# Designing a minibinder for the ribonuclease P/MRP 14 subunit

The target is the ribonuclease P/MRP 14 subunit from Percomorphaceae.

Target sequence: MKPADQKDESPVYQRVVLKNASPYHYMKVCLVLENESTRLSAVELKQFIITGLKSLYGEVGAALNFDVLKYDADTLTAFLRVYSRGLVKLWSSLTLLGSYQNQACAFRVLQVSPFLLALTGNSRELQ

Starting binder, the first template: DEDEEEEEAFEELVKLVKKVAKKYGGFPGYFKINLRDLAKIIKANPEDKEVIEVLKKKLEELTKQ

Here is the predicted structure of the unmutated complex.
Amino acid sequence: MKPADQKDESPVYQRVVLKNASPYHYMKVCLVLENESTRLSAVELKQFIITGLKSLYGEVGAALNFDVLKYDADTLTAFLRVYSRGLVKLWSSLTLLGSYQNQACAFRVLQVSPFLLALTGNSRELQ
Amino acid sequence: DEDEEEEEAFEELVKLVKKVAKKYGGFPGYFKINLRDLAKIIKANPEDKEVIEVLKKKLEELTKQ
């Protein structure tokens, strides 16, 4: 039992196959807006990000798959998941999004990690 | 030299970021930090180098308004 579980996690296989192996990267981001009363739903947030991808990369960018895994509409803080090969495209699009509904905005990229738990790694919140 | 070309492209990108941040900006600090960190990731992953040219073109458009 345990030897089979240990072999499935073998470092030898991981070293050979997975030099940049994580299939996903996760981003913790916060949208900052001039008007602190402005709110977005998770759907509106995702659509806004898609417009940035489309603006930079056209329909190829609009087809980039990413997920909003967790979203706090009060703080405008989101956890995004994207294929690792799409991370740079997503990040560049977030960087250049500077206006939402004619008000200035910026995304803060708070953390980026191949591991989701690293983004929630505030030990006090994990108590 | 392709490596030298890439370093020049990064330097141009940094200059464009500074211009855009001065010109367009409710939040120039966040914009500059994001792009600085992004440039480091692109430099570490050369298969993403075409993104540098896309960003340069977009930033050039933004500075000409």

All structures and binding effects here are computed predictions rather than laboratory measurements.

## The binder's loop and second helix

What does p.Leu35Val + p.Ile42Val do in the second helix?

Result: Predicted binding is about the same, and the template stays. Binder position 35 only grazes target Thr95 with either side chain. Shortening Ile42 loosens its contact with target Val88, while binder Leu38 gains one with target Thr95. Slightly smaller hydrophobic residues seem tolerable here.

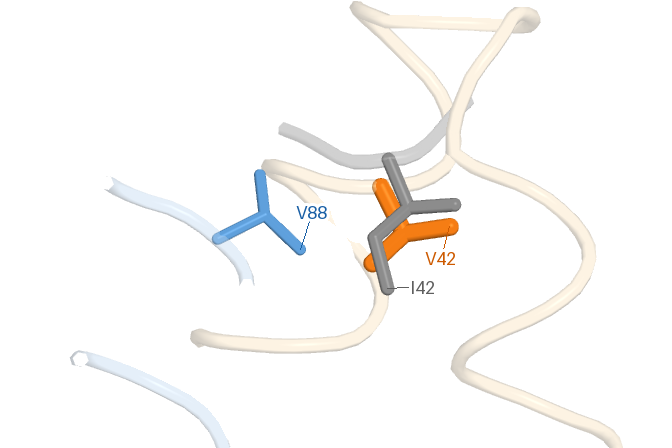
The p.Ile42Val swap beside target Val88, with the old side chain gray, the new one orange and the target blue. Only one of the repeated predictions is pictured each time, with dashes for its possible hydrogen bonds; some don't hold up in repeat predictions, and the text doesn't count them.

How does p.Phe27Glu fare in the loop?

Result: Predicted binding is weaker. Phe27 lies across target Val32, Leu33, Glu34, Ala104, Cys105 and Ala106, whereas the candidate cannot be placed reliably. A charged group is probably costly to bury on this largely nonpolar patch.

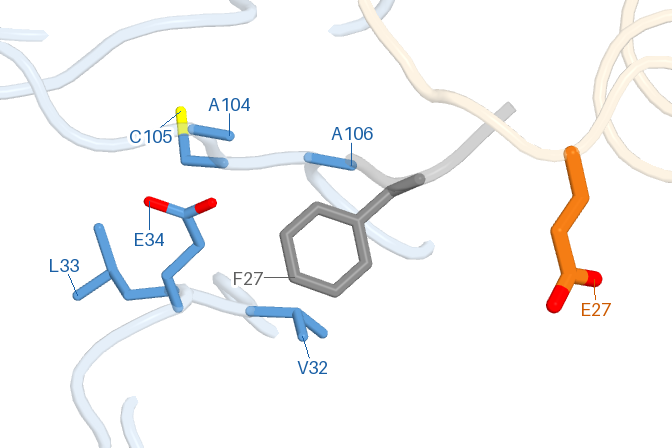
The p.Phe27Glu swap, overlaid on the template's pose, near target Val32, Leu33 and Ala106.

What follows from p.Asn34Trp in the second helix?

Result: Computed binding goes down sharply. Asn34 rests against target Thr95 and hydrogen-bonds to the backbone of target Phe107. With tryptophan, no dependable binding arrangement emerges, perhaps because the bulky ring cannot reproduce that bond.

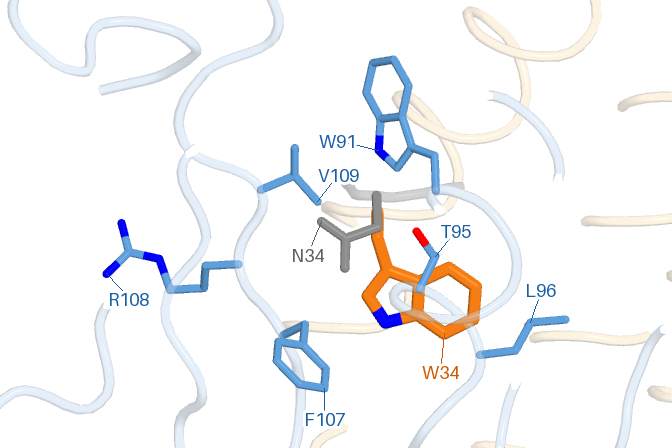
The p.Asn34Trp swap near target Trp91, Thr95 and Phe107.

And p.Asn34Thr at the same position?

Result: This candidate is predicted to bind worse, and its placement is uncertain. Threonine is polar, but its hydroxyl may not reach the target backbone as asparagine's amide does.

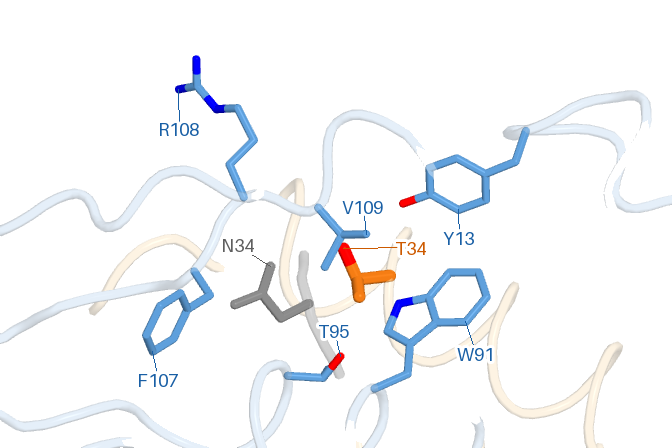
The p.Asn34Thr swap near target Thr95, Phe107 and Val109.

What does p.Tyr30Ser do one helical turn earlier?

Result: The swap is predicted to weaken binding. Tyr30 covers target Val32, Ala106 and Arg108. Serine is probably too small to span these strand residues, and the candidate has no clear docking position.

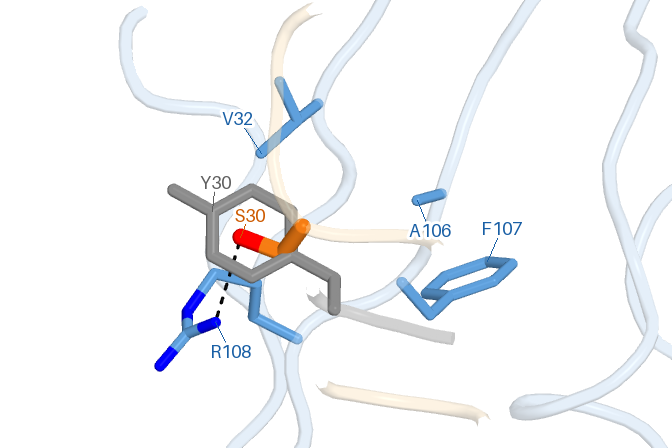
The p.Tyr30Ser swap near target Val32, Ala106 and Arg108.

How does p.Leu35Val + p.Ile42Glu compare with the template?

Result: Predicted binding is far weaker, and the complex cannot be modelled with confidence. The first candidate carries the same Val35 with no net loss, which points to Glu42. Its charge is likely a poor partner for target Val88, where isoleucine offers a nonpolar surface.

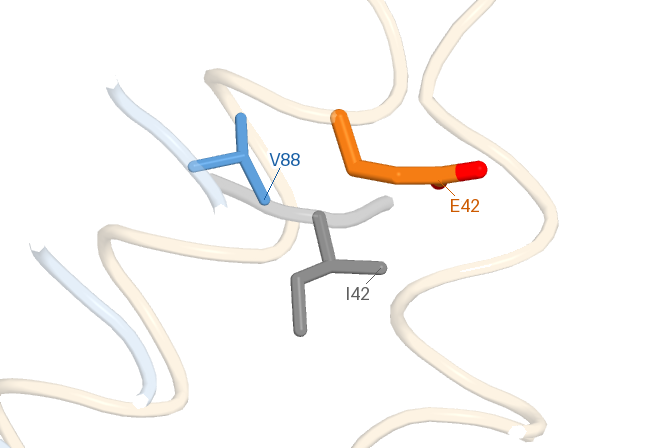
The p.Ile42Glu swap beside target Val88.

## The target's strands and helical face

What happens with p.Asn34Gln + p.Leu55Phe, in the binder's second and third helices?

Result: The candidate is predicted to bind much more weakly, with no trustworthy placement. The longer glutamine may misalign the hydrogen bond to target Phe107, and phenylalanine may crowd Leu55's site against target Ser92 and Leu96. Their effects cannot be separated.

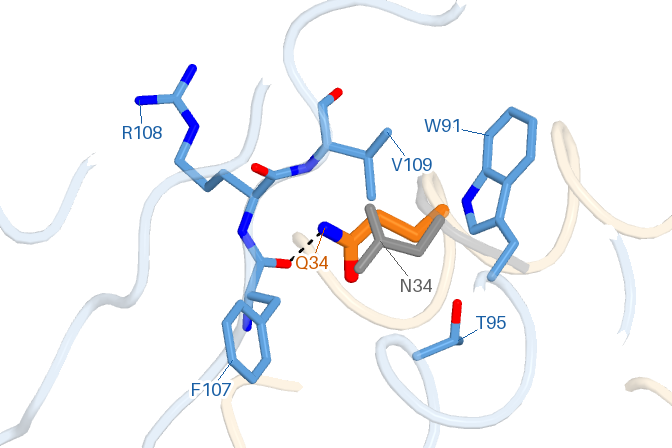
The p.Asn34Gln swap near target Thr95 and Phe107.

What about p.Phe27Met + p.Tyr30Trp + p.Asp37Ile, across the loop and second helix?

Result: Computed binding goes down steeply. In the template, Phe27 and Tyr30 cover the target's strands and Asp37 meets target Trp91. The new contacts are uncertain, so no single swap takes the blame, but hydrophobicity alone seems insufficient.

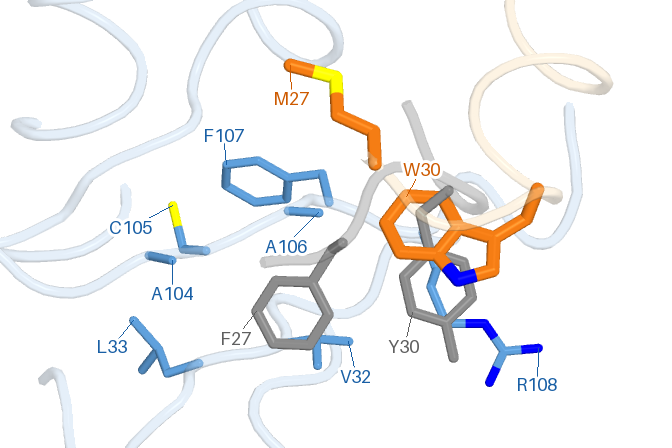
The p.Phe27Met + p.Tyr30Trp swaps, overlaid on the template's pose, near target Val32, Ala106 and Arg108.

How does p.Phe27Lys fare in the loop?

Result: It is predicted to bind worse, and its position on the target is unresolved. Lysine could in principle pair with target Glu34, but both charges now fall short here, suggesting that the patch favors the flat, nonpolar ring.

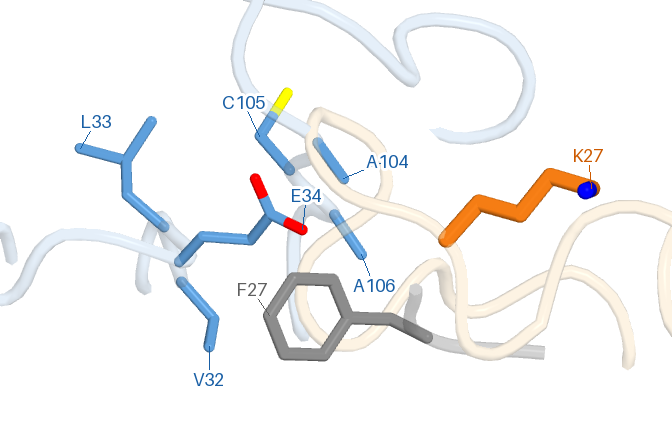
The p.Phe27Lys swap, overlaid on the template's pose, near target Val32, Glu34 and Ala106.

What does p.Val51Arg do in the third helix?

Result: Predicted binding is weaker. Val51 sits against target Val88, while the candidate finds no convincing fit. A long, charged side chain probably suits this compact hydrophobic contact poorly.

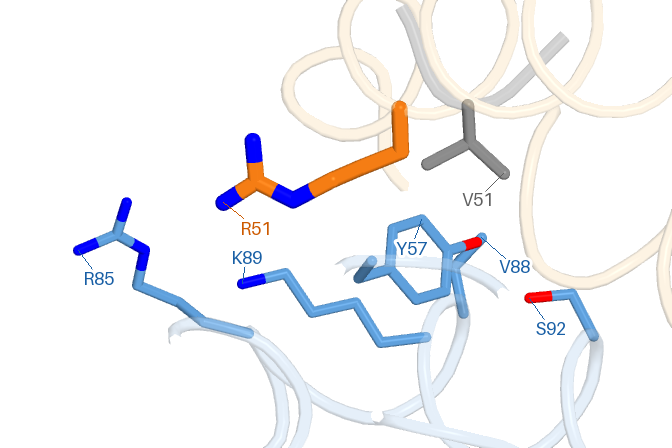
The p.Val51Arg swap near target Arg85, Val88 and Lys89.

What does p.Ile41Phe do in the second helix?

Result: Predicted binding is stronger, and this candidate becomes the template. Ile41 contacts target Trp91; Phe41 keeps that contact and also reaches target Lys19, Leu87 and Val88. The broader ring plausibly buries more nonpolar surface. Elsewhere, binder Asn34 gains packing and a backbone hydrogen bond with target Val109, and binder Asn45 meets target Lys19.

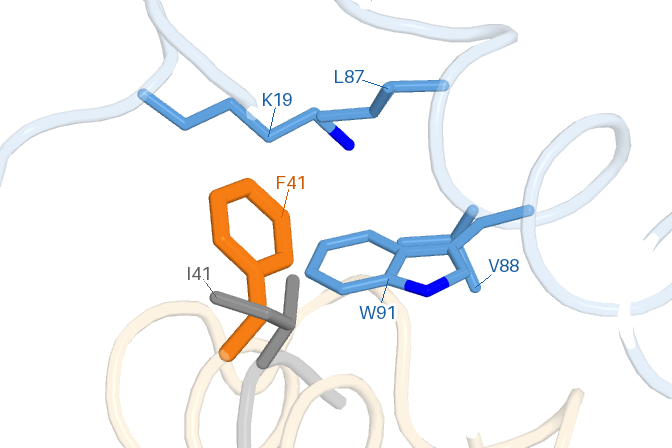
The p.Ile41Phe swap among target Lys19, Leu87, Val88 and Trp91.

## The start of the second helix and the neighboring helices

With Phe41 in place, how does p.Tyr30Ile + p.Phe31Ser + p.Leu38Phe fare?

Result: Computed binding goes down. Ile30 keeps tyrosine's partners, and Phe38, like leucine, meets target Val88, Trp91 and Ser92. Phe31 lies against target Gly98 and Ala106 in this template, but Ser31 only brushes target Thr95. Binder Phe41 and Asn45 also lose target Lys19, and binder Glu47 loses a hydrogen bond to target Asn20. The missing ring at 31 may contribute, though that swap is not isolated.

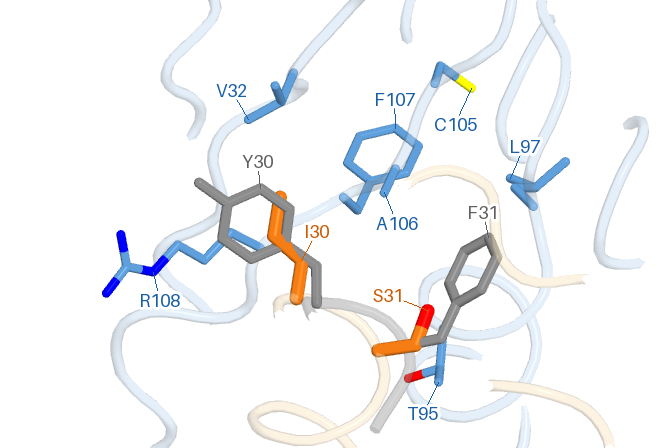
The p.Tyr30Ile + p.Phe31Ser swaps near target Val32, Thr95, Ala106 and Arg108.

What follows from p.Phe31Tyr + p.Asp37Glu in the same helix?

Result: The pair is predicted to weaken binding greatly. Tyr31 makes no lasting target contact, and binder Asn45 loses target Lys19. Glu37 sits more firmly on target Trp91 and binder Leu55 gains target Tyr57, without compensating. Tyrosine's hydroxyl may be hard to accommodate, but Glu37 could share the blame.

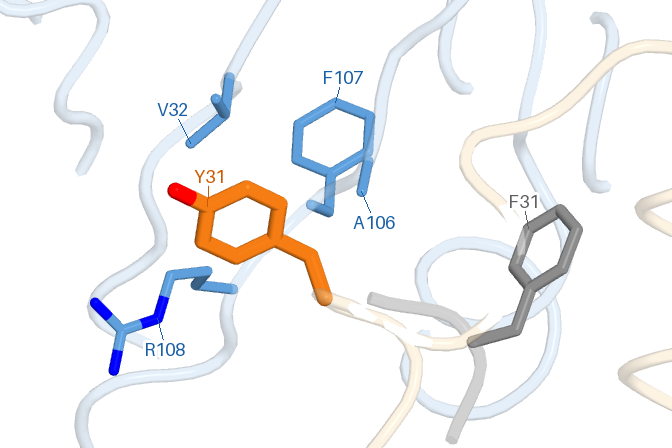
The p.Phe31Tyr swap, with the template overlaid on the new pose, near target Val32, Ala106 and Phe107.

What happens with p.Tyr24Arg + p.Tyr30Glu + p.Lys58Arg, one swap in each helix?

Result: The candidate is predicted to bind more tightly, and all three swaps enter the template. Tyr24 only skims target Gly98, whereas Arg24 hydrogen-bonds to the backbone of target Leu96. Glu30 gives up target Val32 but stays against Ala106 and Arg108, forming a salt bridge with the latter that serine could not offer. Arg58 preserves lysine's hydrogen bond to target Ser55 and its contacts with Leu56 and Leu96.

Binder Asn34 loses target Val109, and binder Phe41 loses target Lys19. The new polar links may outweigh these losses, though the credit belongs to the set.

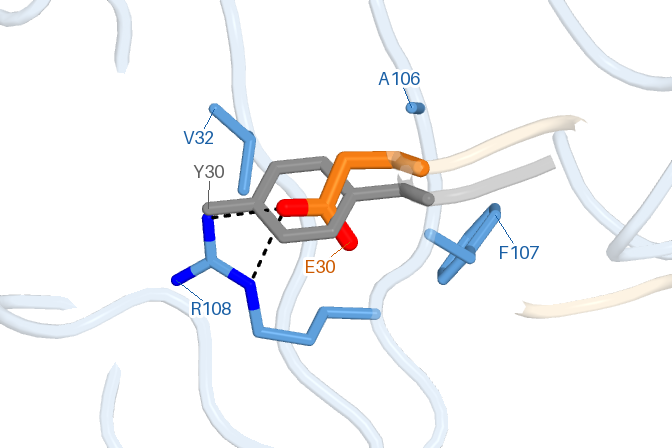
The p.Tyr30Glu swap near target Val32, Ala106 and Arg108.

How does p.Val17Met + p.Asp48Arg fare, in the first and third helices?

Result: Predicted binding is much stronger, and both swaps join the template. Val17 has no stable target contact, but the longer Met17 reaches target Thr95 and Leu96. Arg48 gives up aspartate's contact with target Val88.

The binder also shifts. Its Val20 now meets target Leu96 as Phe31 and Leu55 leave it, Leu55 gains target Leu56 as Val54 loses it, and Arg24 hydrogen-bonds to target Ser55. Drawing the first helix into hydrophobic packing could explain the gain, but neither swap is tested alone.

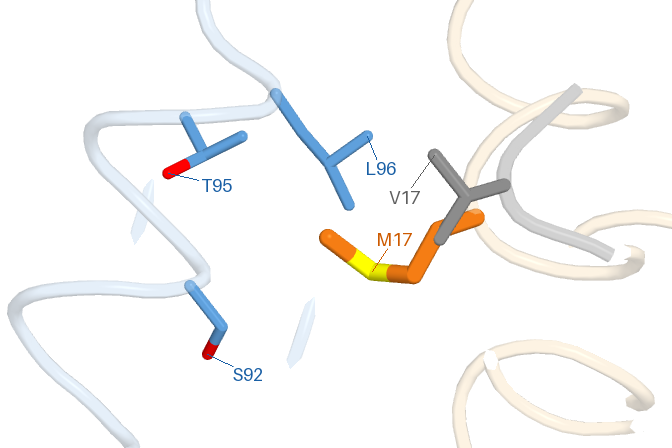
The p.Val17Met swap, with the earlier template overlaid on the new pose, near target Ser92, Thr95 and Leu96.

What does p.Phe31Ala do in the second helix?

Result: This candidate is predicted to bind far worse. Phe31 presses against target Thr95, which alanine scarcely reaches. Binder Met17 loses target Thr95 and Leu96, and binder Leu62 loses target Leu56, suggesting that the ring supports the surrounding fit. A new contact from binder Arg24 to target Leu96 and a salt bridge from binder Glu47 to target Arg85 do not make up the loss.

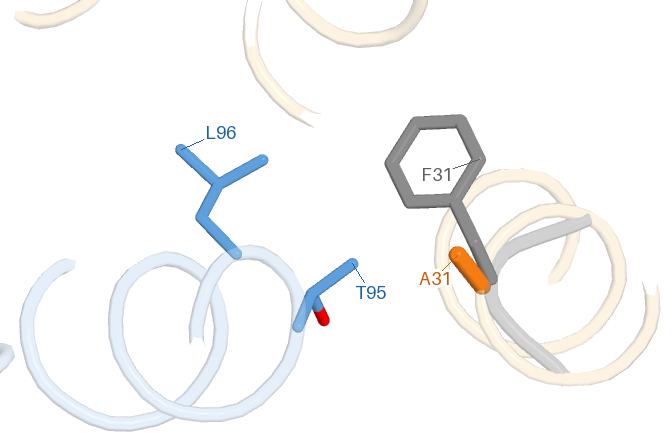
The p.Phe31Ala swap beside target Thr95 and Leu96.

## The whole interface

The best design carries p.Val17Met + p.Tyr24Arg + p.Tyr30Glu + p.Ile41Phe + p.Asp48Arg + p.Lys58Arg. It is predicted to bind far better than the starting binder, and its interface is modelled with confidence.

Final sequence: DEDEEEEEAFEELVKLMKKVAKKRGGFPGEFKINLRDLAKFIKANPERKEVIEVLKKRLEELTKQ

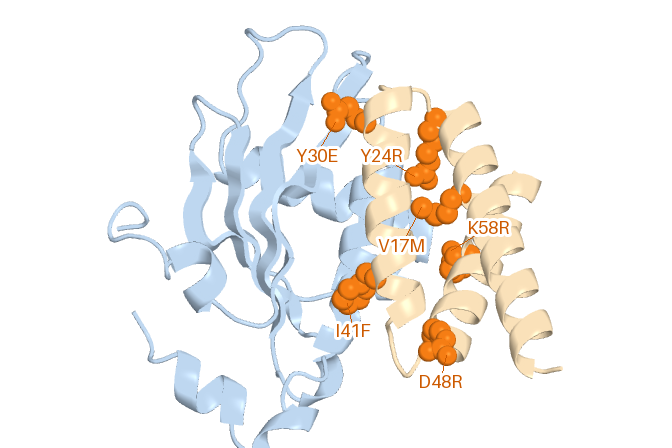
The final complex, with the target pale blue, the binder pale orange and side chains that differ from the start as orange spheres.

The predictions favor phenylalanine at three binder positions: 27 on the patch around target Val32 and Ala106, 31 against target Thr95, and 41 against target Leu87, Val88 and Trp91. They also favor Asn34 for its bond to the target's Phe107 backbone, and aliphatic residues at 42 and 51 beside target Val88.

Other features are favored only as parts of combinations: a long hydrophobic side chain at 17 reaching target Thr95 and Leu96, a hydrogen-bond donor at 24, and an acid at 30 facing target Arg108.

The predictions argue against charge at 27, glutamate at 42, arginine at 51, serine at 30, and replacing Phe31 or Asn34.